The starting design is a 121-residue nanobody that rests its CDR3 loop on strands of a flowering-plant dynamin-type G domain-containing protein, with CDR2 and framework residues meeting nearby loops and a helix.

Target sequence: MENLISLVNKLQRACTALGDHGEESALPTLWDSLPSIAVVGGQSSGKSSVLESVVGKDFLPRGSGIVTRRPLVLQLHRIDGDREYAEFMHVPRKRFTDFAMVRKEIADETDRQTGHGKGISSVPIHLSIFSPNVVNLTLIDLPGLTKVAVEGQPESIVQEIENMVRAFIEKPNCIILAVSPANQDLATSDAIKISREVDPKGERTFGVLTKIDLMDKGTDAVDVSSTIKC

Starting nanobody: QWQLVESGGGLVQAGGSLRLSCTASGFTVRNATMGWYRQTAGNEREWVALISSGGGTGYADSVKGRFTISRDNAKNTVYLQMNSLKPEDTAVYYCTAGIESERTGRYYYYWGQGTPVTVSS

Computed backbone of the complex, before any changes:
Amino acid sequence: MENLISLVNKLQRACTALGDHGEESALPTLWDSLPSIAVVGGQSSGKSSVLESVVGKDFLPRGSGIVTRRPLVLQLHRIDGDREYAEFMHVPRKRFTDFAMVRKEIADETDRQTGHGKGISSVPIHLSIFSPNVVNLTLIDLPGLTKVAVEGQPESIVQEIENMVRAFIEKPNCIILAVSPANQDLATSDAIKISREVDPKGERTFGVLTKIDLMDKGTDAVDVSSTIKC
Amino acid sequence: QWQLVESGGGLVQAGGSLRLSCTASGFTVRNATMGWYRQTAGNEREWVALISSGGGTGYADSVKGRFTISRDNAKNTVYLQMNSLKPEDTAVYYCTAGIESERTGRYYYYWGQGTPVTVSS
Repeated sequence: MENLISLVNKLQRACTALGDHGEESALPTLWDSLPSIAVVGGQSSGKSSVLESVVGKDFLPRGSGIVTRRPLVLQLHRIDGDREYAEFMHVPRKRFTDFAMVRKEIADETDRQTGHGKGISSVPIHLSIFSPNVVNLTLIDLPGLTKVAVEGQPESIVQEIENMVRAFIEKPNCIILAVSPANQDLATSDAIKISREVDPKGERTFGVLTKIDLMDKGTDAVDVSSTIKC
Repeated sequence: QWQLVESGGGLVQAGGSLRLSCTASGFTVRNATMGWYRQTAGNEREWVALISSGGGTGYADSVKGRFTISRDNAKNTVYLQMNSLKPEDTAVYYCTAGIESERTGRYYYYWGQGTPVTVSS
């Protein structure tokens, strides 16, 4: 967890031409200036575990195949005190304090738009998390890239996911966090490939390597390696 | 300053149709997640429809097949076409926006003032 927060801090410092704040006191200011971070990865790349490590909670649905079927716009808000809660745009005026219920609502709202099968939708879920243990940051979780359709999916889903991911990451004011398994050859990484298409100079793309066997077992074992590129 | 202005509400007979409009200022609807919510008697606010910046749409089960959300980028306006209206559709309808700041990439969520719709039996 702290390694991922440290990675985000390094990303903030490395990518800002104005981020010449080499002191620890500059970190809160840099958070307020950081653009949105789109988290891109293949199926089973450990992308959800990376996101949950930043938040410090288990709040994302889990399962085999494509688990994330809608974009998730996740906005973290640091607050004073000891309260932690979440709010959805689509469930106004309800504060979720039980993060198992947040996970359930993400899954239920995904199913309401895509059915209970394995379809996808480009309509985002908007989620805000308020906690003293987070930083002010906007993260965009995207459906996992895949090379093939699995059972129950149309063959067009491969291109639909790519088109959806591209639409988010082609925006110039968007940092790309490309998540790949540590045991994968980076030359075959779908996350790196699509990132190079929209950011060929690598000016806003950063890689995260994951140890998938540990990360897919919930939050009890996360070992994240990273490469910073700016 | 960002603003949302709803219009098109009113009184209509069951089975009838209305089209609600939501005109935005201070941001472009093309770059936002836009939507409609409604609040019925008893202070319940429920989701009705959403349209993403990419044009994908979603609907609550209670309105699927009867309501259509659409966007006119030239007029910076989002519409809710409501057909086959039922007395249960009586509510105040609110336009909503999830707006991404061009400078920071942060999202801000905003609600309009609402437009009342009454469906008589």

Numbering runs sequentially along each chain, not by an antibody scheme. In CDR3, binder Tyr107 lies against target Val73, His126 and Thr138, binder Tyr109 against target Met89 and His126, and binder Glu100 pairs with target Lys171. The binder's Leu50 and Ser52 meet target Val123, and its Tyr37 covers the target loop around His90. All structures and shifts in binding described here are computed, and none has been checked by experiment.

What does Y109Q do, given that the tyrosine touches target Met89 and hydrogen-bonds to His126? The calculation strongly disfavors it and finds no reliable pose. Glutamine can form hydrogen bonds, but probably cannot replace the ring's broad surface.

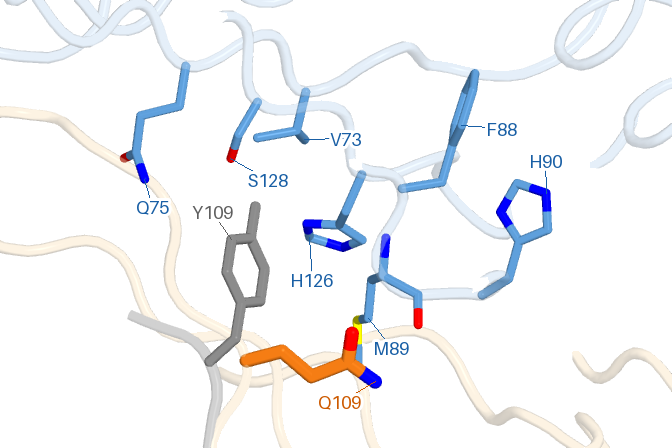
Y109Q is overlaid on the earlier pose near target Met89 and His126, with the old side chain gray, the new one orange and target residues blue. Throughout, dashed lines are the polar contacts of just the one model drawn; only those that persist from model to model count as bonds in the text.

How do A97G and G98N fare, at two positions that only graze target Met89? Together they are expected to hurt badly, leaving the binder's placement uncertain. A looser backbone or a polar amide beside methionine could be responsible.

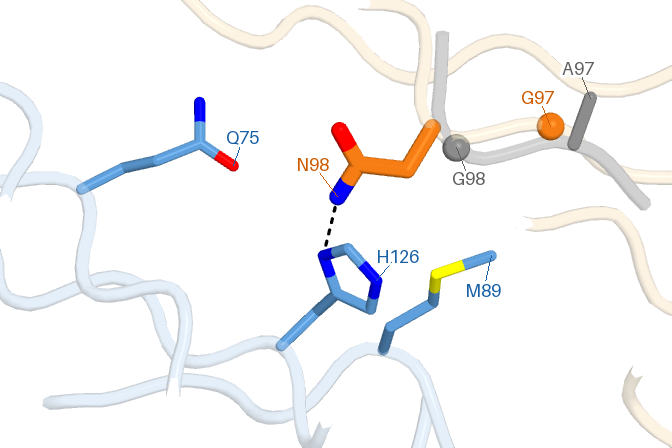
G98N and A97G are shown with target Gln75, Met89 and His126.

What if Y109Q, at the contact with target Met89 and His126, comes with E102P and R103Y, where the backbone hydrogen-bonds to target Asn173? This design is heavily disfavored and has no dependable pose. Y109Q did as much alone, so its companions cannot be judged.

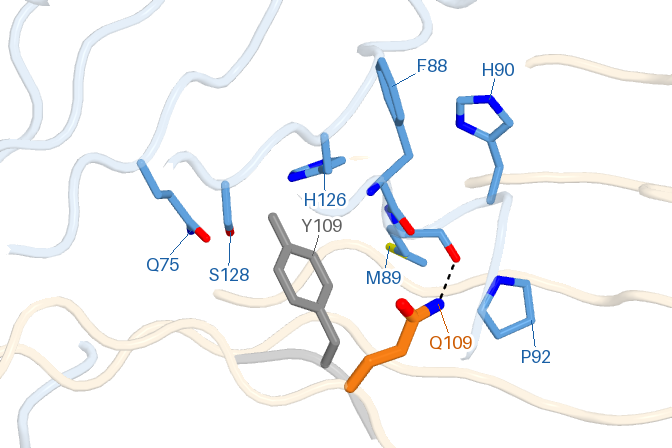
Y109Q appears among target Gln75, Met89 and His126.

Binder Thr33 and Tyr109 both hydrogen-bond to target His126, and binder Arg106 leans on target Gln75, so what follows from T33S, R106H and Y109L? Predicted binding suffers greatly, and no clear arrangement emerges. Leucine may be a poor substitute for the ring, though its effect is not isolated.

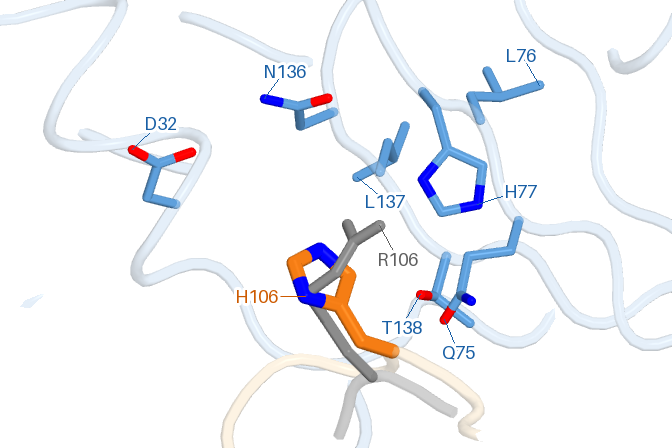
R106H is laid onto the earlier pose near target Gln75, His77 and Thr138.

What does G98I do where glycine scarcely reaches target Met89? It is favored by the calculation and becomes the running best. Isoleucine nestles against target Met89 and His126, plausibly filling an empty space with nonpolar surface. Binder Thr96 now touches target Met89, and binder Tyr107 and Tyr109 gain contacts with target Gln75. In exchange, binder Thr33 leaves target His126 and binder Tyr37 loses a hydrogen bond.

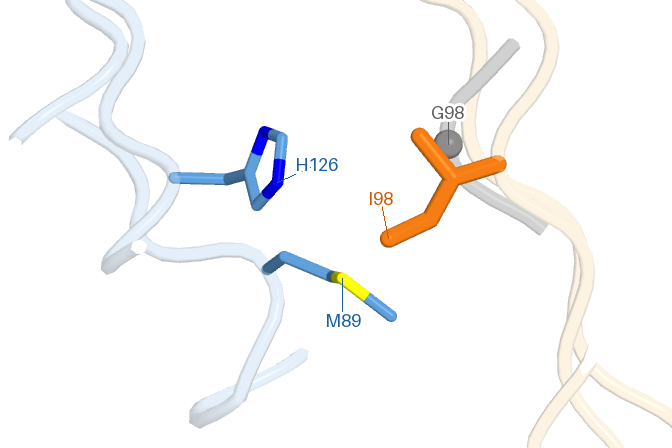
G98I is shown beside target Met89 and His126.

With Ile98 carried forward, how do R103G and R106H fare, when the first arginine has no steady partner and the second hydrogen-bonds to target His77? The calculation sees little difference, and neither is kept. Binder His106 hydrogen-bonds to target Thr138, and binder Thr104 gains a backbone bond to target Ser36, perhaps offsetting the lost interaction.

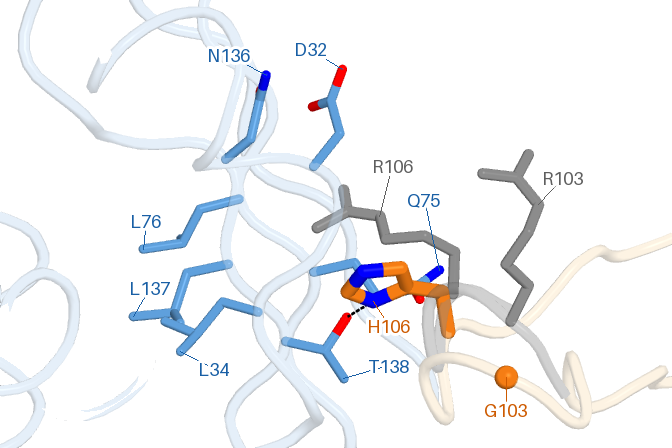
R106H and R103G appear with target Leu34, Asn136 and Thr138.

What does Y109Q do in this background, where the tyrosine covers target Met89 and hydrogen-bonds to Gln75 and His126? It is expected to hurt. Glutamine still touches target Met89 but makes neither bond, and new hydrogen bonds elsewhere apparently do not compensate. A pose survives this time, possibly because binder Ile98 supports the same patch.

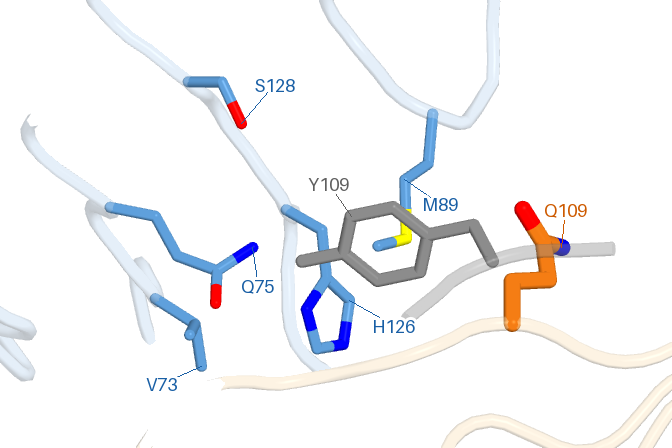
Y109Q is drawn with target Gln75, Met89 and His126.

What about R103E, at a position without a steady contact, plus Y109T, at the ring on target Gln75, Met89 and His126? The pair is strongly disfavored and cannot be placed reliably. Threonine is probably too short to span that patch, although the charge reversal may contribute.

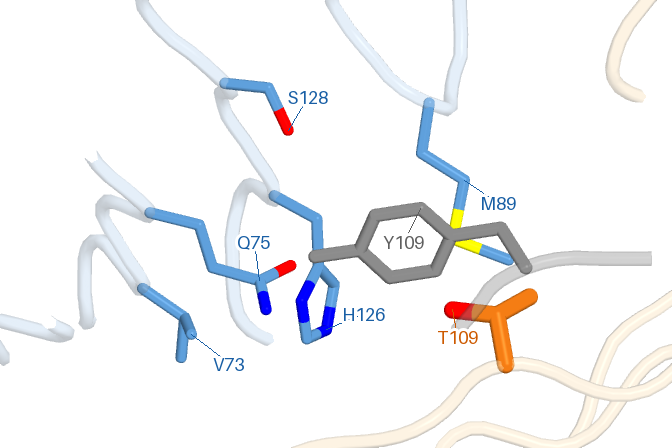
Y109T is shown near target Gln75, Met89 and His126.

Does E102P matter alone, where glutamate now just brushes target Asn173? Predicted binding is about level, so the running best stands. Proline makes no lasting contact, suggesting that this side chain contributes little.

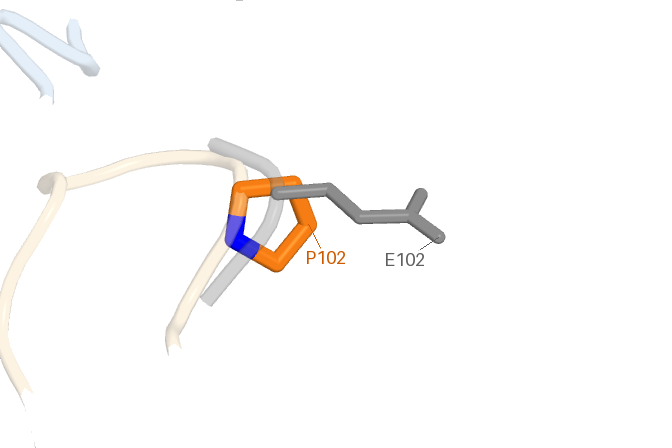
E102P is shown with no target residue close enough to draw.

How do L50Q and E100D affect the leucine's contact with target Val123 and the glutamate's salt bridge to target Lys171? The pair is expected to help, and both join the running best. Each new residue keeps the same partner, while binder Arg106 loses its bond to target His77. These contacts do not explain the gain, and neither change can be credited separately.

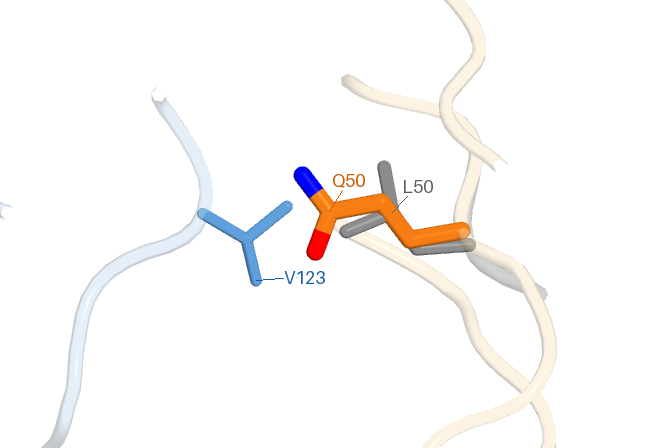
L50Q appears beside target Val123.

On this new running best, what does E102P do to a position lightly touching target Asn173? It is neither favored nor disfavored, and is left out. Proline keeps the same glancing contact, again suggesting a tolerant position.

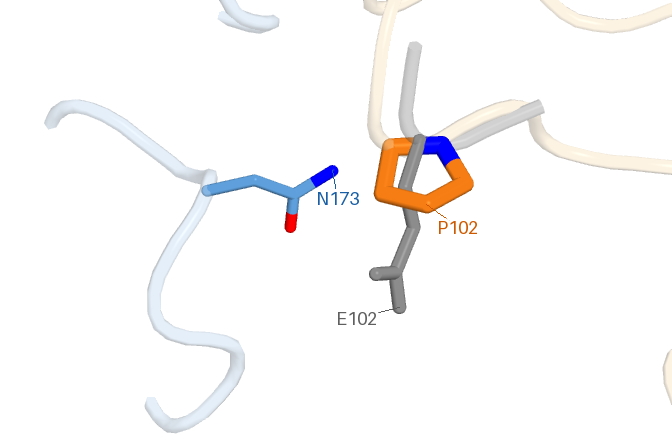
E102P is drawn next to target Asn173.

What comes of T96Q and Y107T, where the threonine meets target Met89 and the tyrosine lies across target Val73, His126 and Thr138? The calculation disfavors them by a wide margin and settles on no pose. Removing the ring likely uncovers much of the strand surface, and the longer glutamine may also crowd its neighbors.

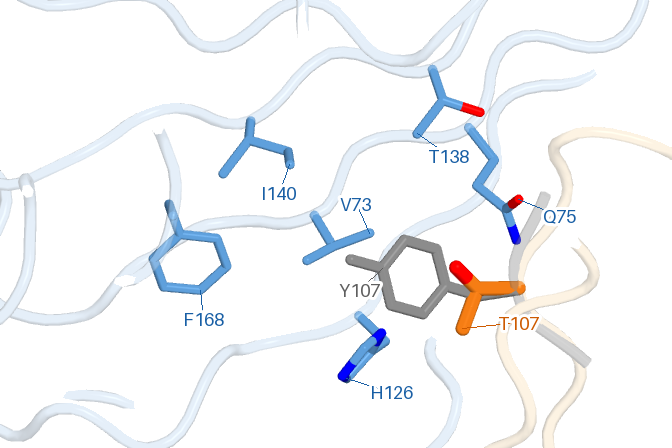
Y107T is overlaid on the earlier pose by target Val73, His126 and Thr138.

Binder Ile98 and Tyr107 both rest on target His126, and binder Gly105 makes a backbone bond to target Thr138, so how do I98F, G105M and Y107D fare? They are expected to hurt severely, with no trustworthy pose. Burying aspartate where a ring sat is a plausible cost, as is added bulk at the other two positions.

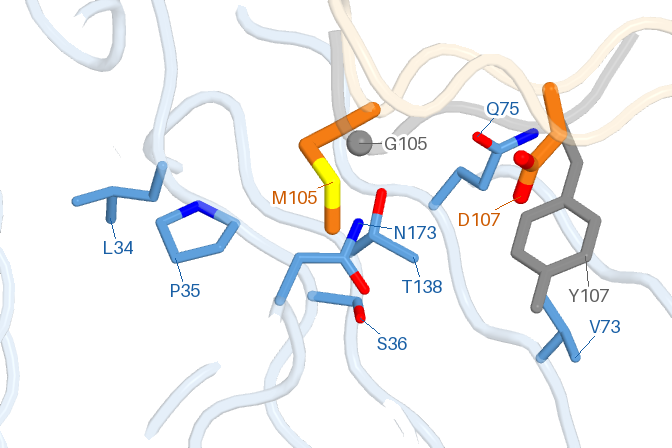
Y107D and G105M are laid onto the earlier pose near target Ser36, Val73 and Thr138.

What happens with Q50Y, at the contact with target Val123, and T104H, where threonine skims target Ser33 and Leu34? This design is sharply disfavored, and its placement is unresolved. Both side chains grow, so crowding is possible, but no contacts are available to show it.

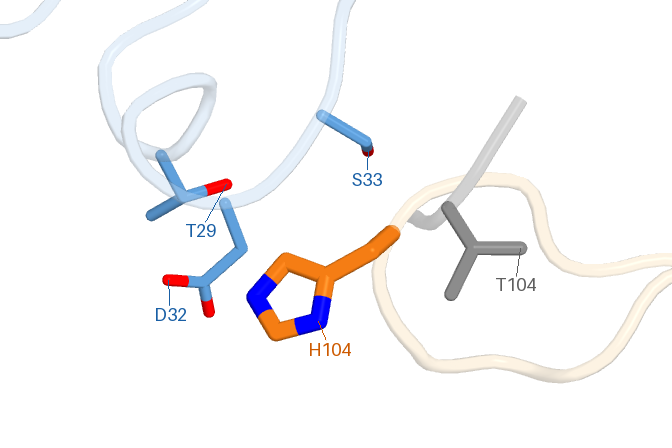
T104H is overlaid on the earlier pose beside target Thr29, Asp32 and Ser33.

How does the binder take Q50L at target Val123, I98L at target Met89 and His126, and E102S at the fringe of target Asn173? The calculation strongly disfavors the set and gives no convincing pose. Earlier designs accommodated Leu50 and a change at 102, which casts suspicion on leucine's different branching at 98 without proving it.

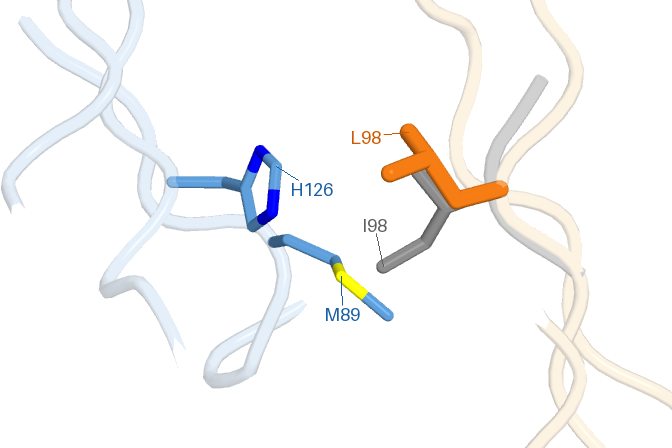
I98L is laid onto the earlier pose against target Met89 and His126.

What of E102D and R103S, which alter faint contacts with target Asn173 and Ser33, combined with Y107R at target Val73, His126 and Thr138? They are expected to hurt greatly, and no firm pose is found. A flexible, charged arginine probably suits this partly nonpolar surface less well than a flat ring.

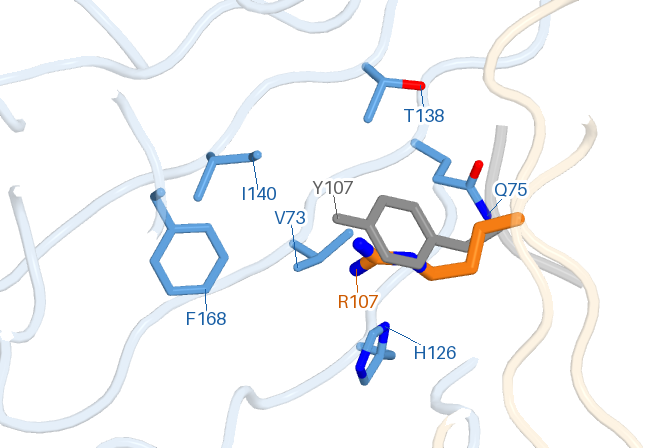
Y107R is overlaid on the earlier pose among target Val73, His126, Thr138 and Ile140.

What do N31D, G54L and Y108E do, when none of the old residues holds a steady target contact? The calculation favors them, and all three enter the running best. Binder Leu54 reaches target Ser122 and the helix residues Met164 and Ala167, while binder Asp31 and Glu108 remain without steady partners. The pose shifts, rearranging framework contacts and parting binder Thr96 from target Met89. The new nonpolar contact is a likely contributor, though the added negative charges could also matter.

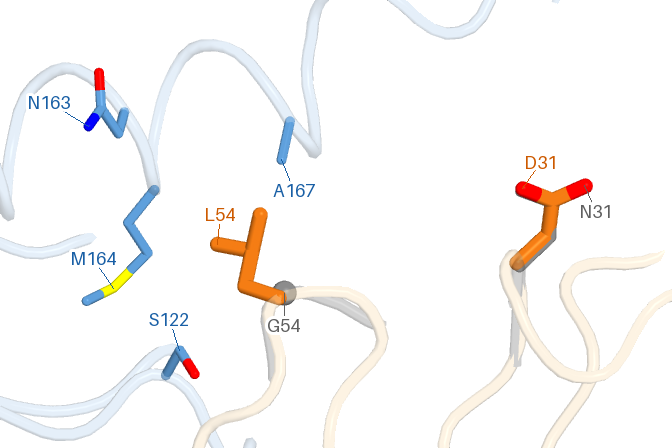
G54L and N31D are shown with the old binder laid onto the new pose, alongside target Ser122, Met164 and Ala167.

This design is the best overall, carrying N31D, L50Q, G54L, G98I, E100D and Y108E. It is strongly favored over the start, and its interface is predicted with confidence.

Final nanobody: QWQLVESGGGLVQAGGSLRLSCTASGFTVRDATMGWYRQTAGNEREWVAQISSLGGTGYADSVKGRFTISRDNAKNTVYLQMNSLKPEDTAVYYCTAIIDSERTGRYEYYWGQGTPVTVSS

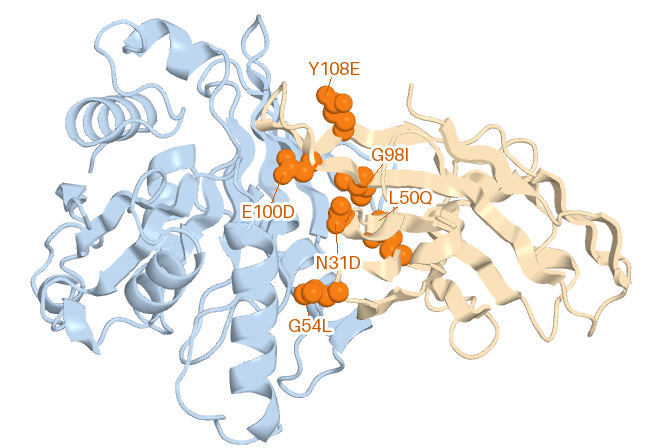
The whole final complex has the target in pale blue and the binder in pale orange, with side chains that differ from the start as orange spheres.

The predictions favor a binder that covers target Val73, Met89, His126 and Thr138 with a snug nonpolar and aromatic cluster from CDR3. Single changes support isoleucine at binder position 98 and tyrosine at 109, which also hydrogen-bonds to target Gln75. Tyrosine at 107 looks important too, though it is only replaced alongside other changes. Around this core, the favored design puts Gln50 on target Val123 and Leu54 against target Met164 and Ala167, each supported only as part of a group. Binder positions 102, 103 and 106 tolerate some variation. The calculations argue against removing either tyrosine ring, and suggest caution with any substitute for Ile98 or with bulky rings at 50 and 104 together.